Engineer: The target is a cyanovirin-N domain-containing protein from Pezizomycotina: MSFHESAVHGSIRLEGPFLHALLRDAHGHERPAHIDLNHFIGNINGHFQWGGHNFFESARGVHFDIEGGAHVPVVRGELRDEHGNWHVRDINLAERLFNIDGHFEFR

The starting binder is a nanobody: QLQLVESGGGLVQAGGSLRLSCTASGSYSLIGWFRQGPGKEREFVAVIFAGSSITYYVDSVKGRFTISRDNAKNTLYLQMNSLKSEDTAVYYCAATRGSTFRGDYWGKGTRVTVSS

The two are predicted to dock like this:
């Protein structure tokens, strides 16, 4: 189960490349947590890339929202390609980011 | 080792105010206040992340308590206003150098008693 389903409602916030939340641990207690998305997400020629790094260095207008009827946790922004052109992109954090006992884990 | 020293606890009437202080001897990734009331489990009260303006509060104190930091003194504050009897607890300053709070470093605690 992805992190947003066991986070305190409305607590997930993005500041720069850092994602912050109150995550519920295995006993239901709220745990303040953060993760630096630059360690796990890159920008390859204007596309978000899981397993890369430092996407934020070539991104602008980056923000977080819960989107769609499925309530998925999306980071959206513009990524610069190899030619200097900016493209509107998104990445679904639920694909690889989990809440494990009150902390973020990339899997 | 990171050491945390709290002060400022005491007896106060309901509706009153109190300010807690916590001086840290070193660096941390996040720091905050936890409390344990009589017969209750320890609960998160307020936290602040190092290098960020992001703070979190437990719902029961939101709008009444304010966490702040003086970086020059490496000191954390908790301003507690509109105190209620249910705020009676031992308040602990706690910090971690990790990415999530797991109680790595704790102060000895300071007692706050709110009389009706």
């Amino acid at each position: 189960m992805s992190f947003h389903e066991s986070a305190v409602h409305g607590s997930i916030r993005l500041e720069g490349p850092f994602l912050h939340a109150l995550l519920r641990d295995a006993h239901g207690h709220e745990r303040p947590a953060h993760i630096d998305l630059n360690h796990f997400i890159g920008n390859i020629n204007g596309h978000f890339q899981w397993g890369g790094h430092n996407f934020f260095e070539s991104a602008r207008g980056v923000h977080f929202d819960i989107e769609g009827g499925a309530h998925v946790p999306v980071v959206r922004g513009e990524l610069r390609d190899e030619h200097g052109n900016w493209h509107v992109r998104d990445i679904n954090l639920a694909e690889r980011l989990f809440n494990i006992d009150g902390h973020f884990e990339f899997r | 080792q990171l050491q945390l020293v709290e002060s400022g606890g005491g007896l106060v009437q309901a509706g009153g105010s109190l300010r807690l202080s916590c001086t840290a001897s070193g660096s941390y990734s996040l720091i905050g206040w936890f409390r344990q009331g009589p017969g209750k489990e320890r609960e998160f009260v307020a936290v602040i992340f190092a290098g960020s303006s992001i703070t979190y509060y437990v719902d029961s104190v939101k709008g009444r308590f304010t966490i702040s930091r003086d970086n020059a003194k490496n000191t954390l504050y908790l301003q507690m206003n509109s105190l209620k009897s249910e705020d009676t607890a031992v308040y602990y300053c706690a910090a971690t150098r990790g990415s999530t709070f797991r109680g790595d470093y704790w102060g000895k605690g300071t007692r706050v008693t709110v009389s009706s």

Where do they meet?

Analyst: Mostly on target strands carrying R13, E15, H20 to L22, P32 to H34, and H103. The binder's CDR2 region faces E15 and H20, while its CDR3 pairs backbone to backbone with P32 and H34. Numbering is sequential along each chain, not an antibody scheme. Every structure and binding change here is computed rather than measured.

Engineer: What happens to predicted binding with Y56I, just after the CDR2 loop?

Analyst: It likely goes down. Y56 rests against target S11, H20, A21 and L22 and hydrogen-bonds to the backbone of the first three. Isoleucine has neither ring nor hydroxyl, and the design cannot be placed reliably.

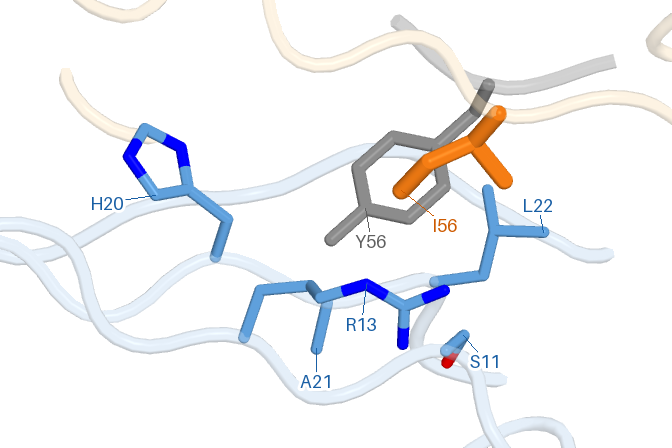
Y56I near target S11, H20, A21 and L22, with the old side chain gray, the new one orange and target residues blue. Each close-up shows one of several predicted models, with close polar atoms joined by dashes; the text follows the consensus of the predictions, so the two can differ.

Engineer: Suppose S52D goes into CDR2. What happens?

Analyst: Binding probably weakens. S52 hydrogen-bonds to target E15, which aspartate may repel, though the new arrangement is too uncertain to show that.

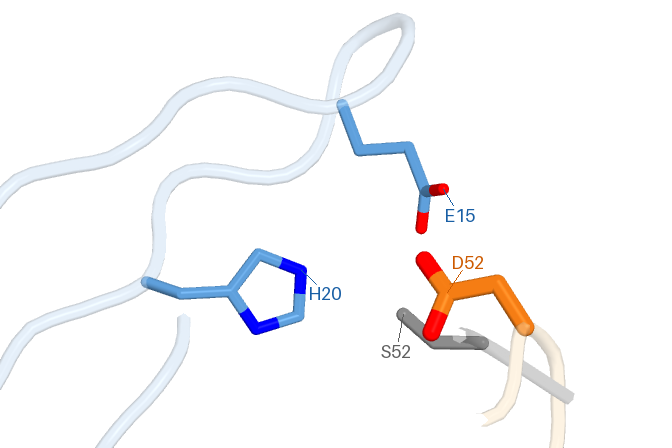
S52D overlaid on the parent pose, near target E15 and H20.

Engineer: Would Y56K be expected to raise or lower binding?

Analyst: Lower it, most likely. No dependable pose emerges, and flexible, charged lysine is presumably a poor substitute for tyrosine's flat ring.

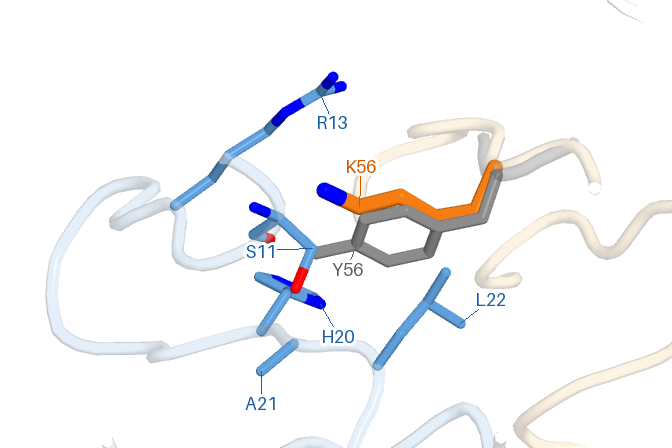
Y56K overlaid on the parent pose, near target S11, R13 and H20.

Engineer: With V47K, at the base of CDR2, is the binder predicted to hold more firmly?

Analyst: No, less firmly, by prediction. V47 makes a nonpolar contact with target P32, where burying a charge could be costly. The lysine's contacts remain unresolved.

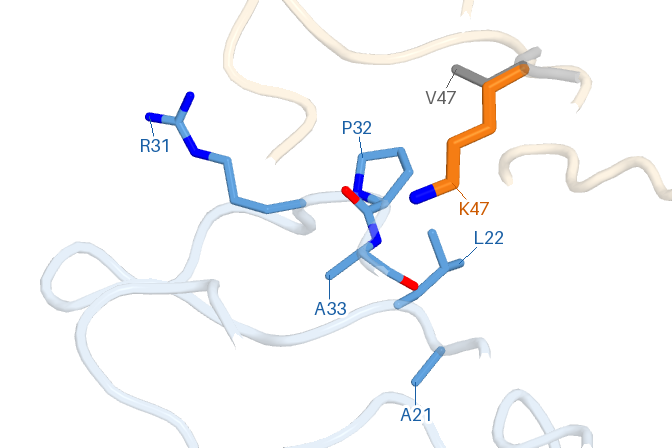
V47K overlaid on the parent pose, near target L22 and P32.

Engineer: What happens with I54Y in CDR2?

Analyst: Binding likely falls. I54 fits against target R13, E15 and H20. Tyrosine may be too bulky there, although its placement is uncertain.

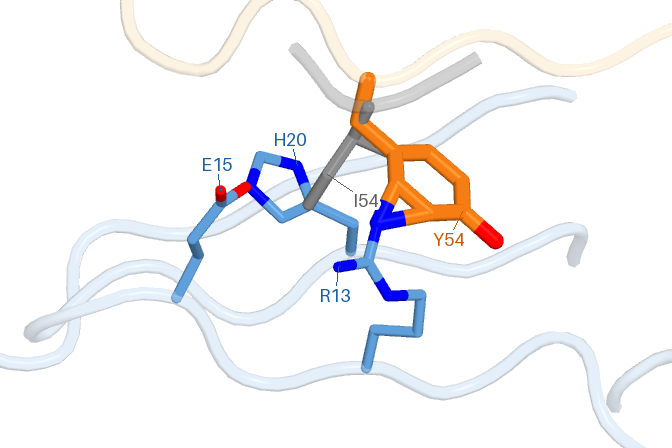
I54Y beside target R13, E15 and H20.

Engineer: Suppose S53I+Y56N is introduced?

Analyst: Binding probably weakens, and the docking becomes unclear. The binder loses both the S53 hydroxyl facing target E15 and the Y56 ring, so neither replacement takes the blame alone.

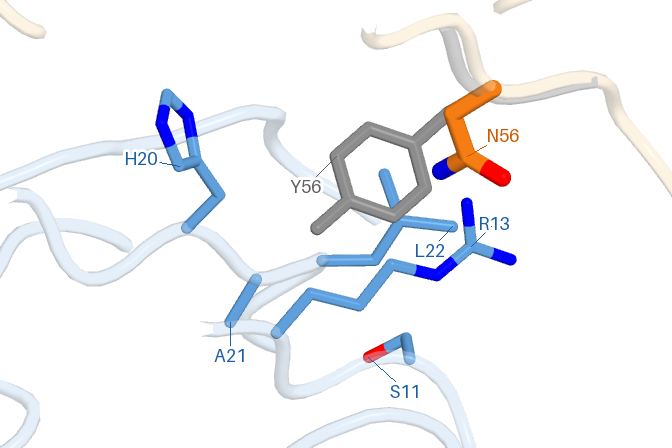
Y56N overlaid on the parent pose, near target S11, H20 and L22.

Engineer: Is F101V in CDR3 predicted to raise or lower binding?

Analyst: Lower it, most likely. F101 lies against target P32 and shares a backbone hydrogen bond with it. Valine could in principle keep that bond, yet gives no reliable pose, suggesting that the ring matters.

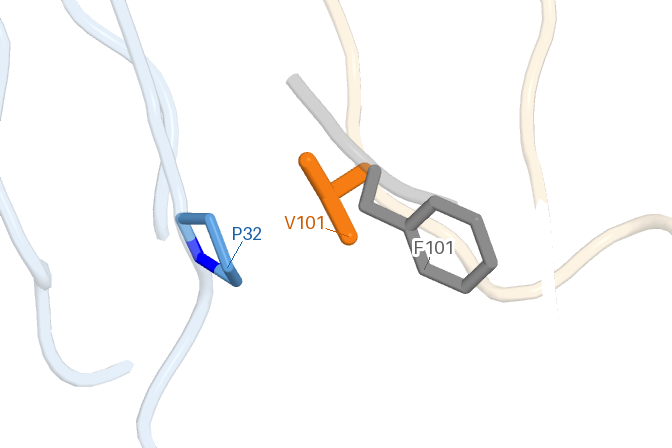
F101V beside target P32.

Engineer: Would T100S, next door, be expected to give a firmer hold?

Analyst: No, the predicted hold is about the same. Serine still touches target A33 and H103, and trades a hydrogen bond to the G102 backbone for one to H103. The starting binder remains the parent sequence.

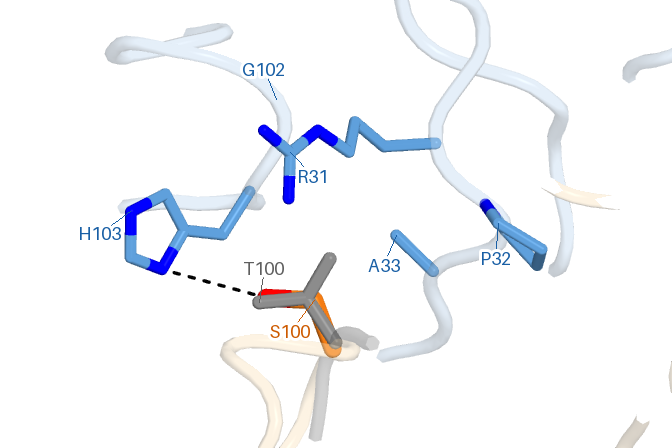
T100S beside target A33, G102 and H103.

Engineer: What happens to modelled binding with I54V?

Analyst: It likely goes up. Valine keeps the contact with target H20 but drops those with R13 and E15, while binder S52 switches its hydrogen bond from E15 to H20. Less bulk may let the loop settle, consistent with tyrosine's setback. I54V enters the parent sequence.

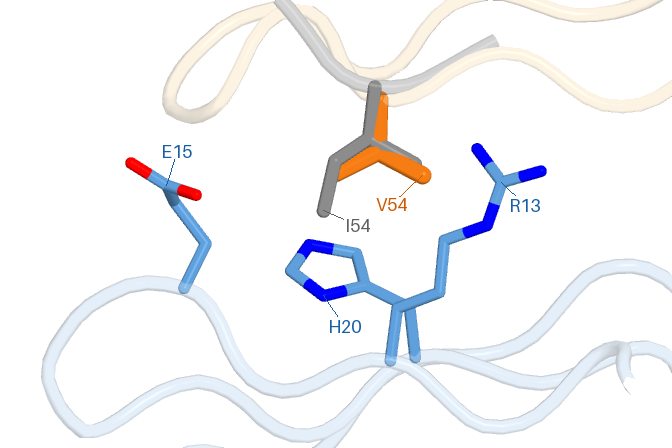
I54V beside target R13, E15 and H20.

Engineer: Suppose R102Y is added in CDR3?

Analyst: Binding likely improves. Tyrosine retains arginine's contact and hydrogen bond with target H103, reaches R31, and bonds to the D101 backbone. Binder S53 also gains hydrogen bonds to target E15. A neutral ring plausibly suits the positive R31 better than another arginine does. This replacement carries forward.

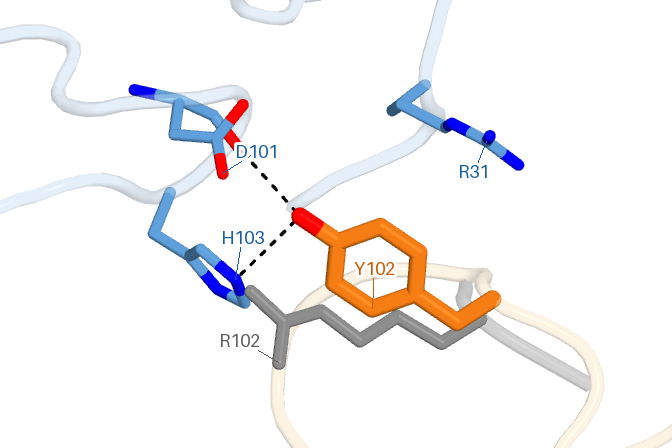
R102Y beside target R31, D101 and H103.

Engineer: Relative to that parent sequence, would F49S+Y56L be expected to raise or lower binding?

Analyst: Lower it, most likely. In CDR2, F49 covers target H20, P32, A33 and H34, whereas serine offers only a hydrogen bond to E15. Leucine still touches target S11, A21 and L22 but loses H20 and the backbone bonds. Either missing ring could be responsible.

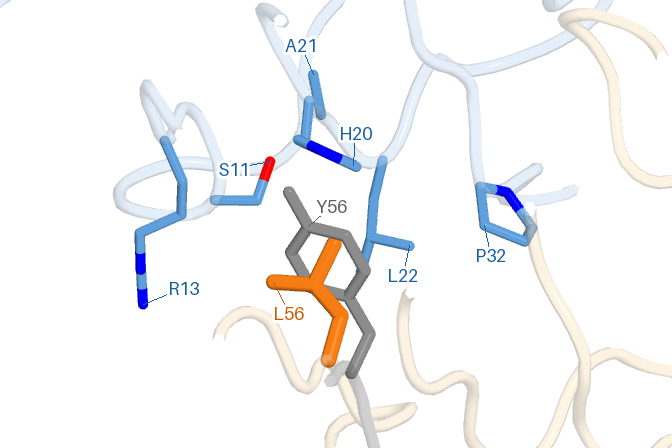
Y56L beside target S11, H20, A21 and L22.

Engineer: Is the Y56W design predicted to hold the target more firmly?

Analyst: No, far less firmly in the prediction, with no trustworthy pose. An aromatic ring alone seems insufficient: tryptophan is larger and lacks tyrosine's hydroxyl for bonding to the target backbone.

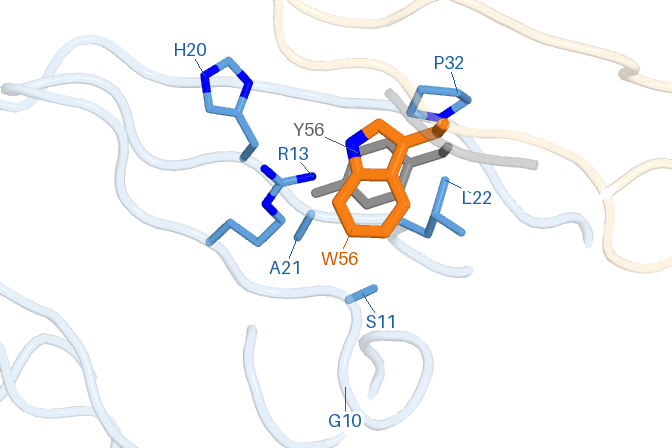
Y56W beside target S11, H20, A21 and L22.

Engineer: What happens with F49L?

Analyst: Binding likely drops sharply. Leucine is still hydrophobic, but may not span target H20 and P32 to H34 as the flat ring does. Its own contacts cannot be assigned.

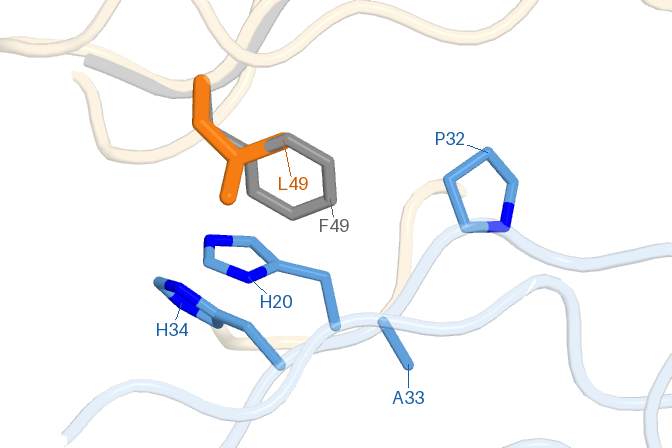
F49L overlaid on the parent pose, near target H20, P32, A33 and H34.

Engineer: Suppose L30I goes into CDR1?

Analyst: Binding likely improves, and the replacement joins the parent sequence. Leucine rests on target P32 and H34, while isoleucine only grazes them, so the contacts do not explain the gain.

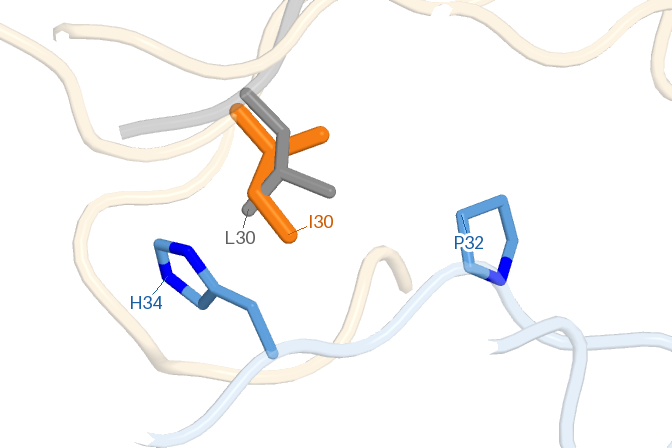
L30I beside target P32 and H34.

Engineer: Is Y56R predicted to raise or lower binding?

Analyst: Most likely lower it a great deal, leaving the binder's placement in doubt. Arginine can donate hydrogen bonds, but probably cannot reproduce tyrosine's fit against target S11 and H20 to L22.

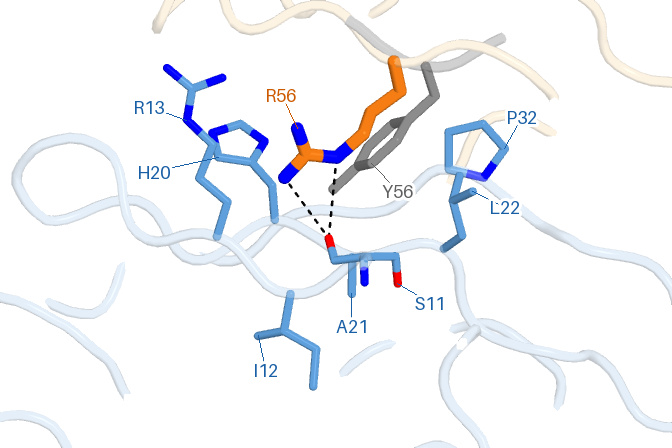
Y56R beside target S11, R13, H20 and L22.

Engineer: With T100Y, would the modelled hold be firmer?

Analyst: No, it is predicted to be much weaker. Tyrosine still touches target A33 and H103, but loses threonine's R31 contact and its hydrogen bonds to H103 and the G102 backbone. Binder S29 and S53 also lose their bonds to target H34 and E15, respectively. Since serine is tolerated, the position seems to need a small hydroxyl-bearing residue.

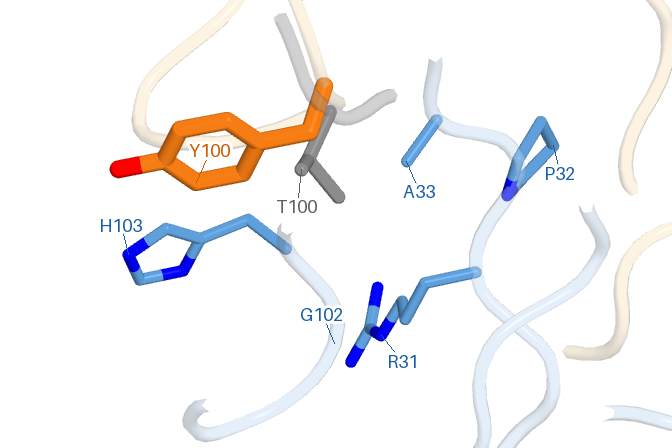
T100Y beside target R31, A33, G102 and H103.

Engineer: What happens with S99T+G103P in CDR3?

Analyst: Binding likely goes up, and both are kept. T99 preserves the backbone pairing with target H34 and now also leans against it. Binder position 103 has no steady target contact before or after, though proline may stiffen the loop. Binder I30 gains contact with target H34, and Y102 a hydrogen bond to target D25. The credit cannot be divided between the replacements.

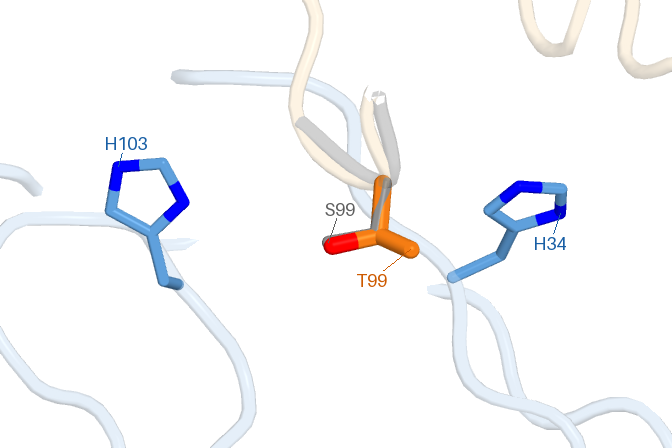
S99T near target H34 and H103.

Engineer: Which design is best overall?

Analyst: The one carrying L30I+I54V+S99T+R102Y+G103P, confidently modelled and predicted to bind far better than the start: QLQLVESGGGLVQAGGSLRLSCTASGSYSIIGWFRQGPGKEREFVAVIFAGSSVTYYVDSVKGRFTISRDNAKNTLYLQMNSLKSEDTAVYYCAATRGTTFYPDYWGKGTRVTVSS

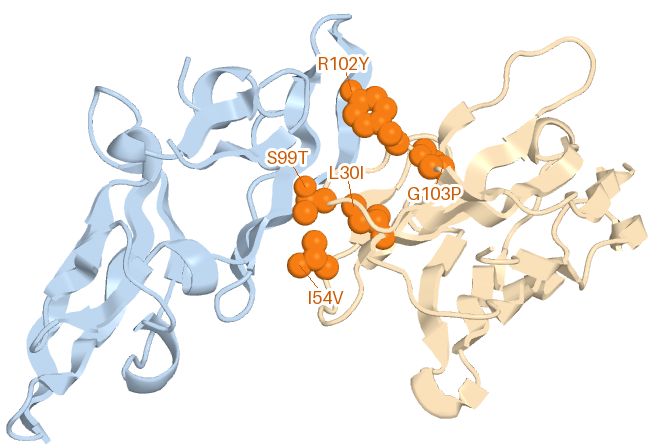
The final complex, with the target pale blue, the binder pale orange and side chains that differ from the start as orange spheres.

Engineer: What does this target want from a binder?

Analyst: The predictions favor aromatic anchors: binder Y56 against target S11 and H20 to L22, F49 across H20 and P32 to H34, and F101 on P32. A tyrosine at binder position 102 extends the interface to target D25, R31 and D101.

Around those rings, they favor compact side chains. Binder S52 and S53 supply hydroxyls for target E15, V47 and V54 give nonpolar contact with target P32 and H20, and threonine or serine at 100 fits beside target H103. Binder I30 and T99 meet target H34, and the CDR3 backbone stays paired with that strand.

They disfavor replacing Y56, even with tryptophan, trading the rings at 49 or 101 for aliphatic side chains, putting lysine at 47 or aspartate at 52, and crowding 54 or 100 with a large ring.